Refining a nanobody against a Nocardia ANTAR domain-containing protein

The site on this ANTAR domain-containing protein from Nocardia poses a problem of mixed chemistry. Its helices carry leucine, valine and methionine close to histidine, glutamate and arginine. Covering nonpolar side chains releases water and is generally favorable, but covering a charged one is costly unless it receives a partner. A binder, here a nanobody of 113 residues, has to balance the two.

Target sequence: MTVTSSPLRDILRRAHAINLAHILGNEDEVTALLVALHDRHGLDGVATAMRVIEVFDRVAAQADGMDPNDVTFAVVAS

Starting nanobody: QVQLVESGGGLVQPGRSLRLSCAASGYTFDFFSMAWYRQAPGKQRELVASIFNFGLTFYADSVKGRFTISRDNGKNTVYLQMNSLKPEDTAVYYCNVFSRDYWGQGTQVTVSS

Every structure and binding effect described here comes from computer prediction, with no laboratory measurement behind it. Residues are numbered sequentially along each chain, without an antibody numbering scheme. Mutations are always in the nanobody, in its binding loops CDR1, CDR2 and CDR3. Each variant is built on and compared with the parent sequence, meaning the best design so far. The first parent is the starting nanobody, which the model cannot place on the target with confidence.

1. F58Y/R100P is predicted to weaken binding. It adds a hydroxyl to the ring at position 58 in CDR2 and replaces a flexible, positive CDR3 arginine with a rigid proline. Neither the parent nor the variant has a dependable pose, so contacts cannot explain the decline. The parent sequence stays.

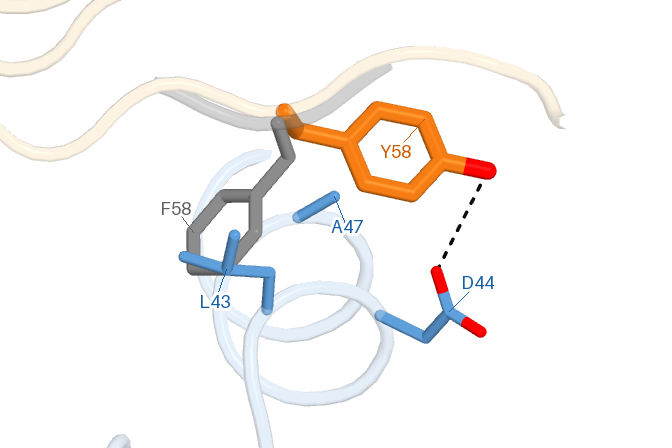
F58Y near target Leu43, Asp44 and Ala47, with the old binder laid onto the new pose; in close-ups the old side chain is gray, the new one orange and the target's residues blue. Here and below, any dashes link polar atoms that lie close in one sampled model; the discussion ignores those that don't recur across predictions.

2. L56I/F58Y scores below the parent sequence. Both mutations are conservative changes in CDR2, with isoleucine moving the branch of the side chain closer to the backbone. The nanobody's placement remains uncertain, leaving no structural explanation, and the pair is dropped.

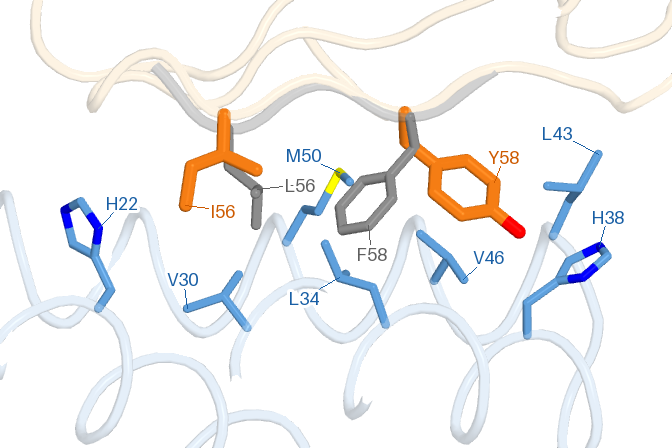
L56I and F58Y, with the old binder laid onto the new pose, among target residues including Val30, Leu34, His38 and Val46.

3. F58Y/R100L underperforms in silico. This time the CDR3 arginine gives way to a nonpolar leucine, and again no reliable complex emerges. Every variant so far contains Tyr58, which casts suspicion on it, but it never appears alone and cannot be blamed separately. Neither mutation is kept.

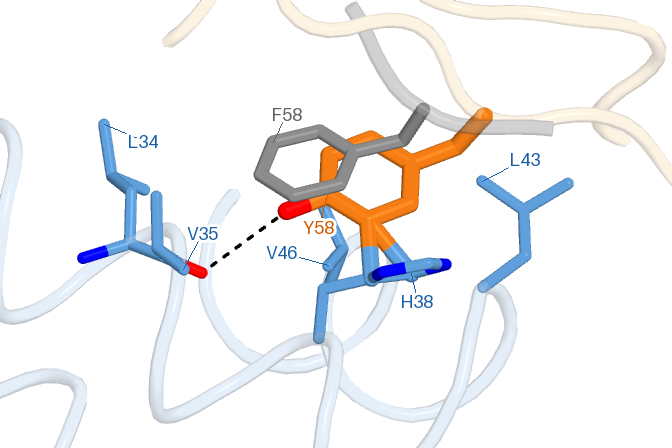
F58Y beside target Leu34, Val35, His38, Leu43 and Val46.

4. F31W/F54I is predicted to be harmful. It enlarges an aromatic side chain in CDR1 and swaps a CDR2 ring for a smaller, branched one. With the binding mode still unresolved, the effects cannot be separated, and the starting sequence remains the parent.

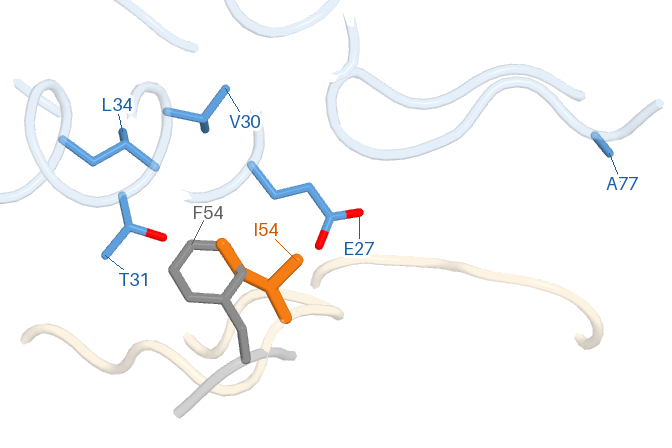
F54I with target Glu27, Val30, Thr31, Leu34 and Ala77.

5. F32N is predicted to strengthen binding greatly. Replacing this CDR1 phenylalanine with a small, polar asparagine gives the nanobody a credible pose, yet Asn32 makes no lasting contact with the target. The benefit is presumably indirect: the ring may have obstructed docking or favored another loop shape. In the new complex, the nanobody's Phe52, Phe58 and Phe98 cover a largely nonpolar patch that includes target Leu34, Val46 and Met50, while its Ser33 and Ser99 hydrogen bond to target Glu54. This variant becomes the parent sequence.

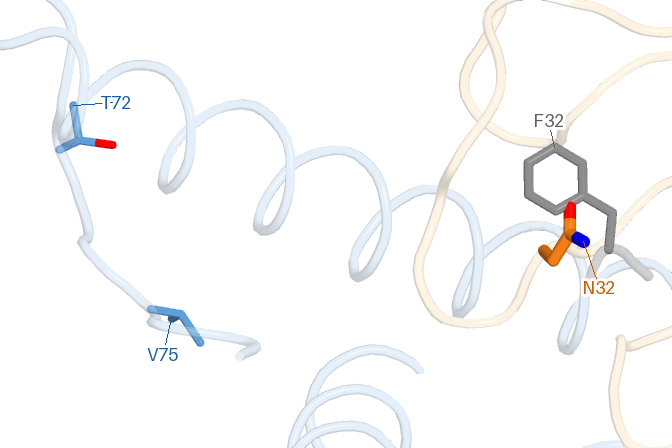
F32N with target Thr72 and Val75.

6. F29K/S33K/F98K/R100Q scores far below its parent. The nanobody adopts a different pose, in which Lys33 forms a salt bridge with target Glu27 and a hydrogen bond to target Thr31, replacing the bond from Ser33 to target Glu54. In CDR3, Phe98 had rested against target Ala47, Met50, Arg51 and Glu54, but Lys98 finds no stable partner. Neither do Lys29 and Gln100, whose predecessors made little or no contact. The new salt bridge seems poor compensation for the lost packing, although the four mutations share responsibility. All are discarded.

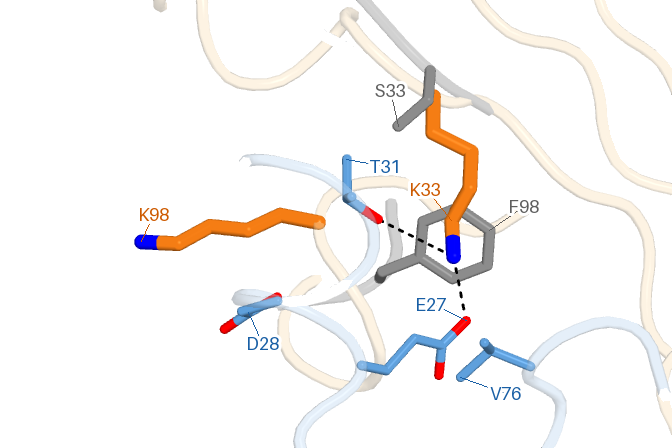
F98K and S33K with target Glu27, Asp28, Thr31 and Val76, the old binder laid onto the new pose.

7. F52R is predicted to weaken binding sharply. In the parent, this CDR2 phenylalanine lies against target Leu34, Val46 and Met50, and with arginine there the model no longer settles on a pose. None of those three neighbors can pair with a charge, so the likely cost is stripping water from arginine for nothing in return. Phe52 stays.

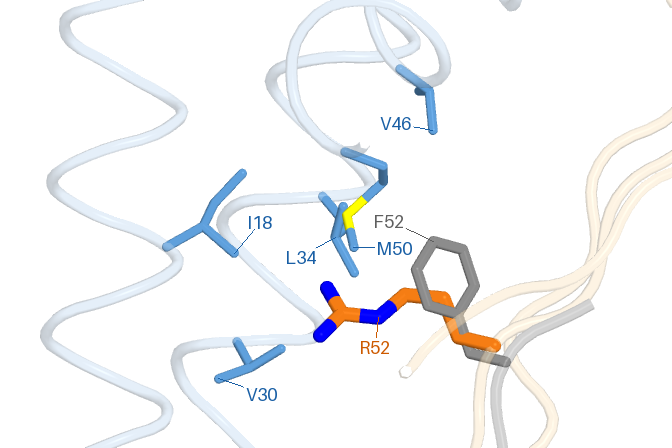
F52R, with the variant laid onto the earlier design's pose, near target Ile18, Val30, Leu34, Val46 and Met50.

8. F98V underperforms in silico by a wide margin. Besides packing along the target helix from Ala47 to Glu54, the nanobody's Phe98 makes backbone hydrogen bonds to target Arg51 and Glu54. With valine, no trustworthy pose remains. Being nonpolar is evidently not enough here: a short side chain that branches next to the backbone probably cannot reach the same surface. The mutation is rejected.

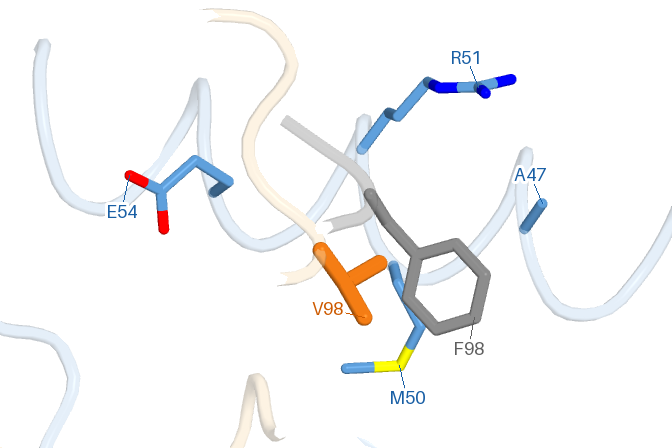
F98V with target Ala47, Met50, Arg51 and Glu54.

9. F98Y/S99G is predicted to be harmful. The pose shifts, and Tyr98 settles against target Val46, Ala47 and Met50 without the backbone hydrogen bonds that Phe98 made. Ser99 had hydrogen bonded to target Glu54 and Arg58, whereas Gly99 only grazes target Arg51. The bond from the nanobody's Ser33 to target Glu54 also disappears. Nonpolar packing survives, so the lost polar contacts are a plausible cause, though either mutation could be responsible. The parent sequence is unchanged.

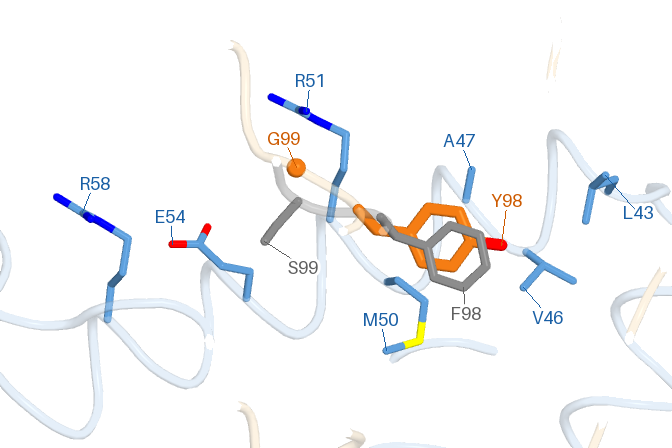
F98Y and S99G with target residues including Val46, Ala47, Met50, Arg51, Glu54 and Arg58.

10. S33A/F58L outperforms its parent in silico. Ala33 in CDR1 gives up the hydrogen bond to target Glu54. In CDR2, Leu58 keeps the contacts Phe58 had with target His38, Leu43 and Val46, but not those with Leu34 and Val35. The neighboring Tyr59 gains a backbone hydrogen bond to target His38. In CDR3, Phe98 trades contact with target Arg51 for Val46, and Ser99 loses its backbone bond to target Glu54. The smaller leucine may let CDR2 sit more comfortably against the helix, but neither mutation is tested alone. Both enter the parent sequence.

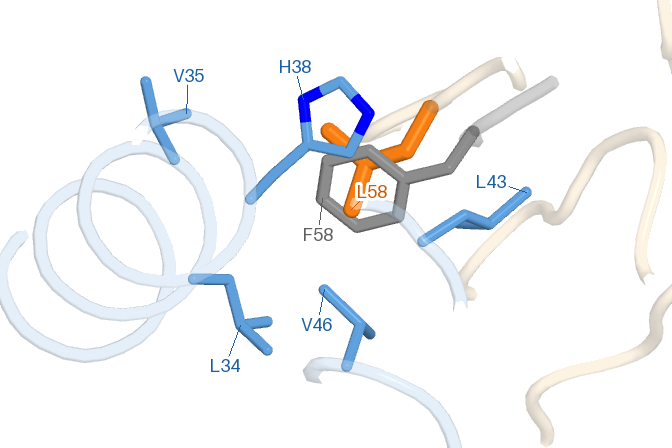
F58L among target Leu34, Val35, His38, Leu43 and Val46.

11. F29L/F54A/L58D/Y59L is predicted to be very harmful. The pose becomes unreliable, so only the parent's contacts offer clues. Phe29 hardly reaches the target, and Tyr59 binds through its backbone. However, the nanobody's Phe54 covers target Val30 and Leu34, which alanine is probably too short to do, and Asp58 puts a charge where leucine met target Leu43 and Val46. Either change could account for much of the loss. The set is dropped.

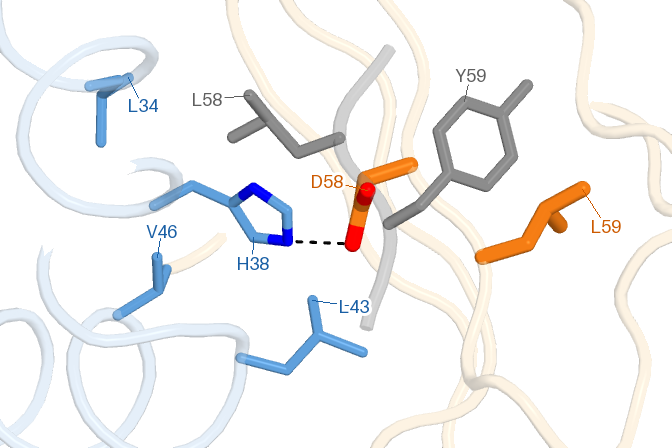
L58D and Y59L with target Leu34, His38, Leu43 and Val46.

12. L58N scores far below the parent sequence. Asparagine is close to leucine in size and shape, yet the model can no longer dock the nanobody convincingly. Leu58 nestles against target His38, Leu43 and Val46, where an amide would probably shed water without finding enough hydrogen bonds. This single mutation suggests that the position needs nonpolar character, and Leu58 is retained.

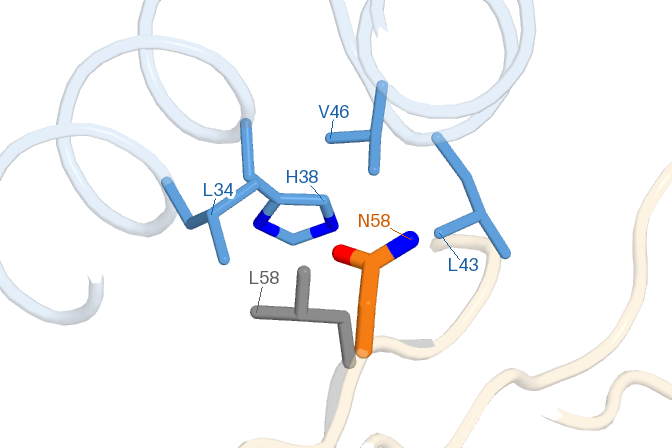
L58N, with the variant laid onto the earlier design's pose, beside target Leu34, His38, Leu43 and Val46.

13. Y59E is predicted to weaken binding. The hydrogen bond to target His38 survives, which is reasonable for a bond made by the CDR2 backbone. Elsewhere, the nanobody's Phe98 loses contact with target Val46. The contacts do not show why a glutamate at position 59 would cause this, though the tyrosine may help support its loop. Tyr59 stays.

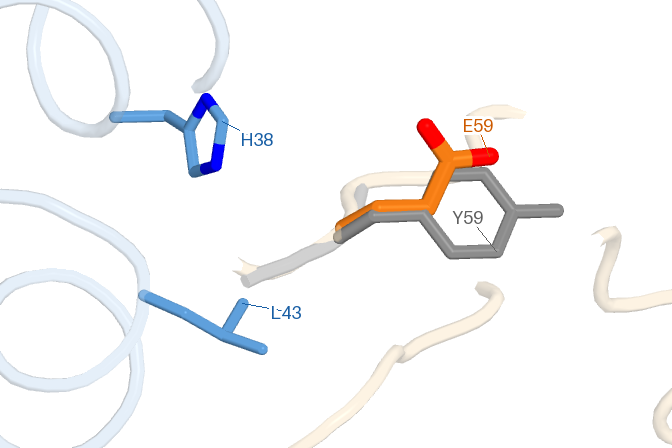
Y59E with target His38 and Leu43.

14. F29V/D30G/M34I/F98M scores above its parent. None of the three new CDR1 residues holds a steady contact with the target, and of their predecessors only Phe29 even brushed it. In CDR3, Met98 keeps the contacts with target Val46 and Ala47 but lets go of Met50. The pose shifts: the nanobody's Ser99 now meets target Met50, and its Phe31 picks up target Leu34 as its Phe54 releases that residue. Methionine is long and unbranched, so it may reach where valine could not, while the CDR1 changes may reshape the loop around Phe31. No single mutation can be credited, and all four pass into the parent sequence.

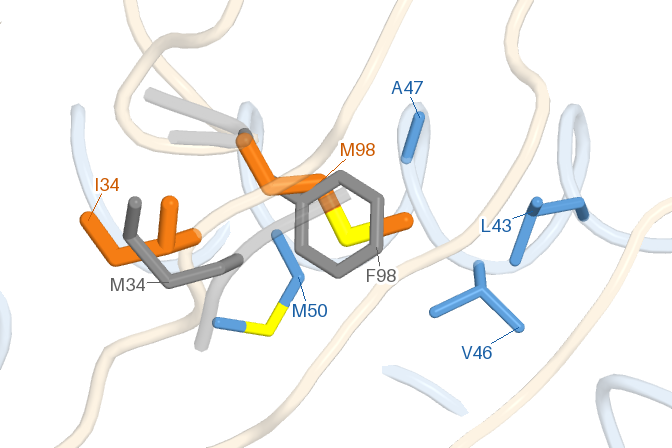
F98M and M34I with target Leu43, Val46, Ala47 and Met50.

15. A33T/F52Y/S99Q/D101V is predicted to weaken binding substantially. Thr33, like alanine, only skims target Met50. Tyr52 still lies on target Leu34 and Met50 but misses Val46. In CDR3, Gln99 touches target Glu54 without the hydrogen bond that serine made, and Val101 cannot replace the salt bridge from Asp101 to target Arg51. Target Leu34 also passes from the nanobody's Phe31 back to its Phe54. Two target charges thus lose partners while the nonpolar packing changes, and any of these effects may contribute. The variant is set aside.

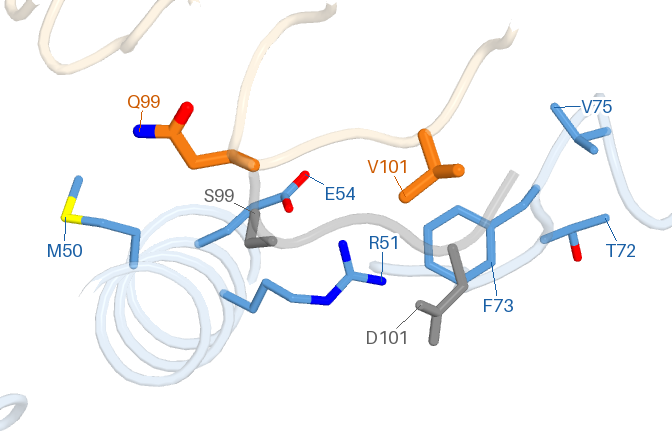
S99Q and D101V with target residues including Met50, Arg51 and Glu54.

16. F52D falls far below the parent in silico. Where the CDR2 ring spanned target Leu34, Val46 and Met50, the short aspartate makes only a glancing contact with Leu34. The nanobody's Phe31 also loses touch with target Ile18. Since arginine was likewise predicted to be very damaging here, the patch appears to need a large nonpolar group and to tolerate neither sign of charge. Phe52 is kept.

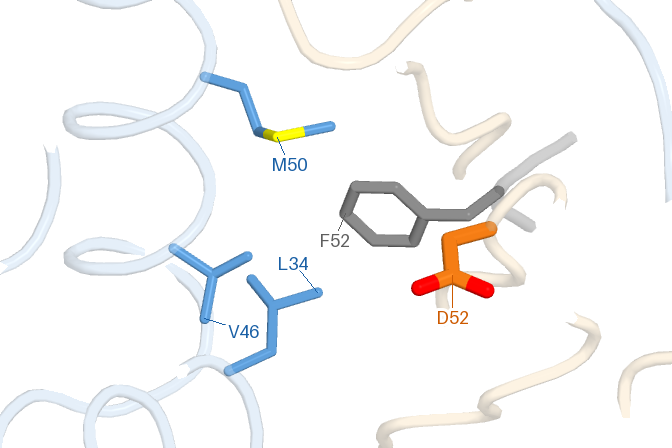
F52D with target Leu34, Val46 and Met50.

The best design overall is variant 14, which carries F29V/D30G/F32N/S33A/M34I/F58L/F98M. It scores far above the starting nanobody, although its predicted interface is only moderately confident.

Final nanobody: QVQLVESGGGLVQPGRSLRLSCAASGYTVGFNAIAWYRQAPGKQRELVASIFNFGLTLYADSVKGRFTISRDNGKNTVYLQMNSLKPEDTAVYYCNVMSRDYWGQGTQVTVSS

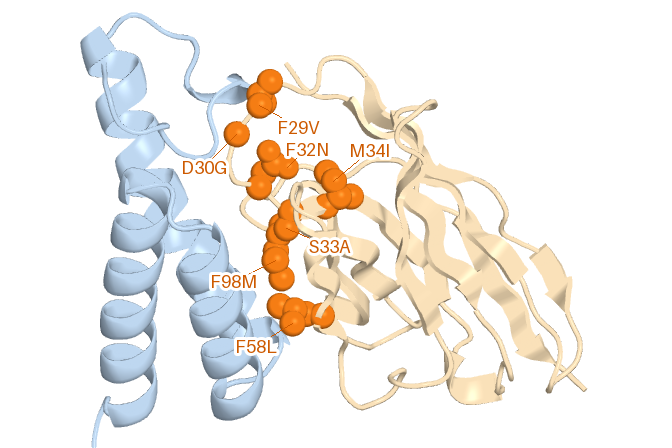
The whole final complex, with the target in pale blue, the nanobody in pale orange and the side chains that differ from the start as orange spheres.

For this target, the predictions favor a broad nonpolar contact with polar partners along its edge. At the center, the nanobody's Phe52 covers target Leu34, Val46 and Met50, and its Phe31 spans target Ile18, His22, Val30, Leu34 and Met50. The nanobody's Phe54, Leu56 and framework Leu47 extend the packing, though none is tested alone. Position 58 suits a nonpolar side chain such as leucine against target His38 and Val46. Position 98 suits one with reach, such as methionine or phenylalanine, near target Val46 and Ala47.

At the edge, the favored design keeps Tyr59, whose backbone bonds to target His38. Its CDR3 meets target Glu54 with a hydrogen bond from Ser99 and a salt bridge from Arg100, although that arginine also lies near the like charge of target Arg58. The nanobody's Asp101 pairs with target Arg51. Away from direct contact, asparagine is strongly preferred to phenylalanine at nanobody position 32. The predictions argue against charge at position 52, a polar side chain at 58, a short branched one at 98 and glutamate at 59, and, less directly, against removing the CDR3 partners of the target's charged residues.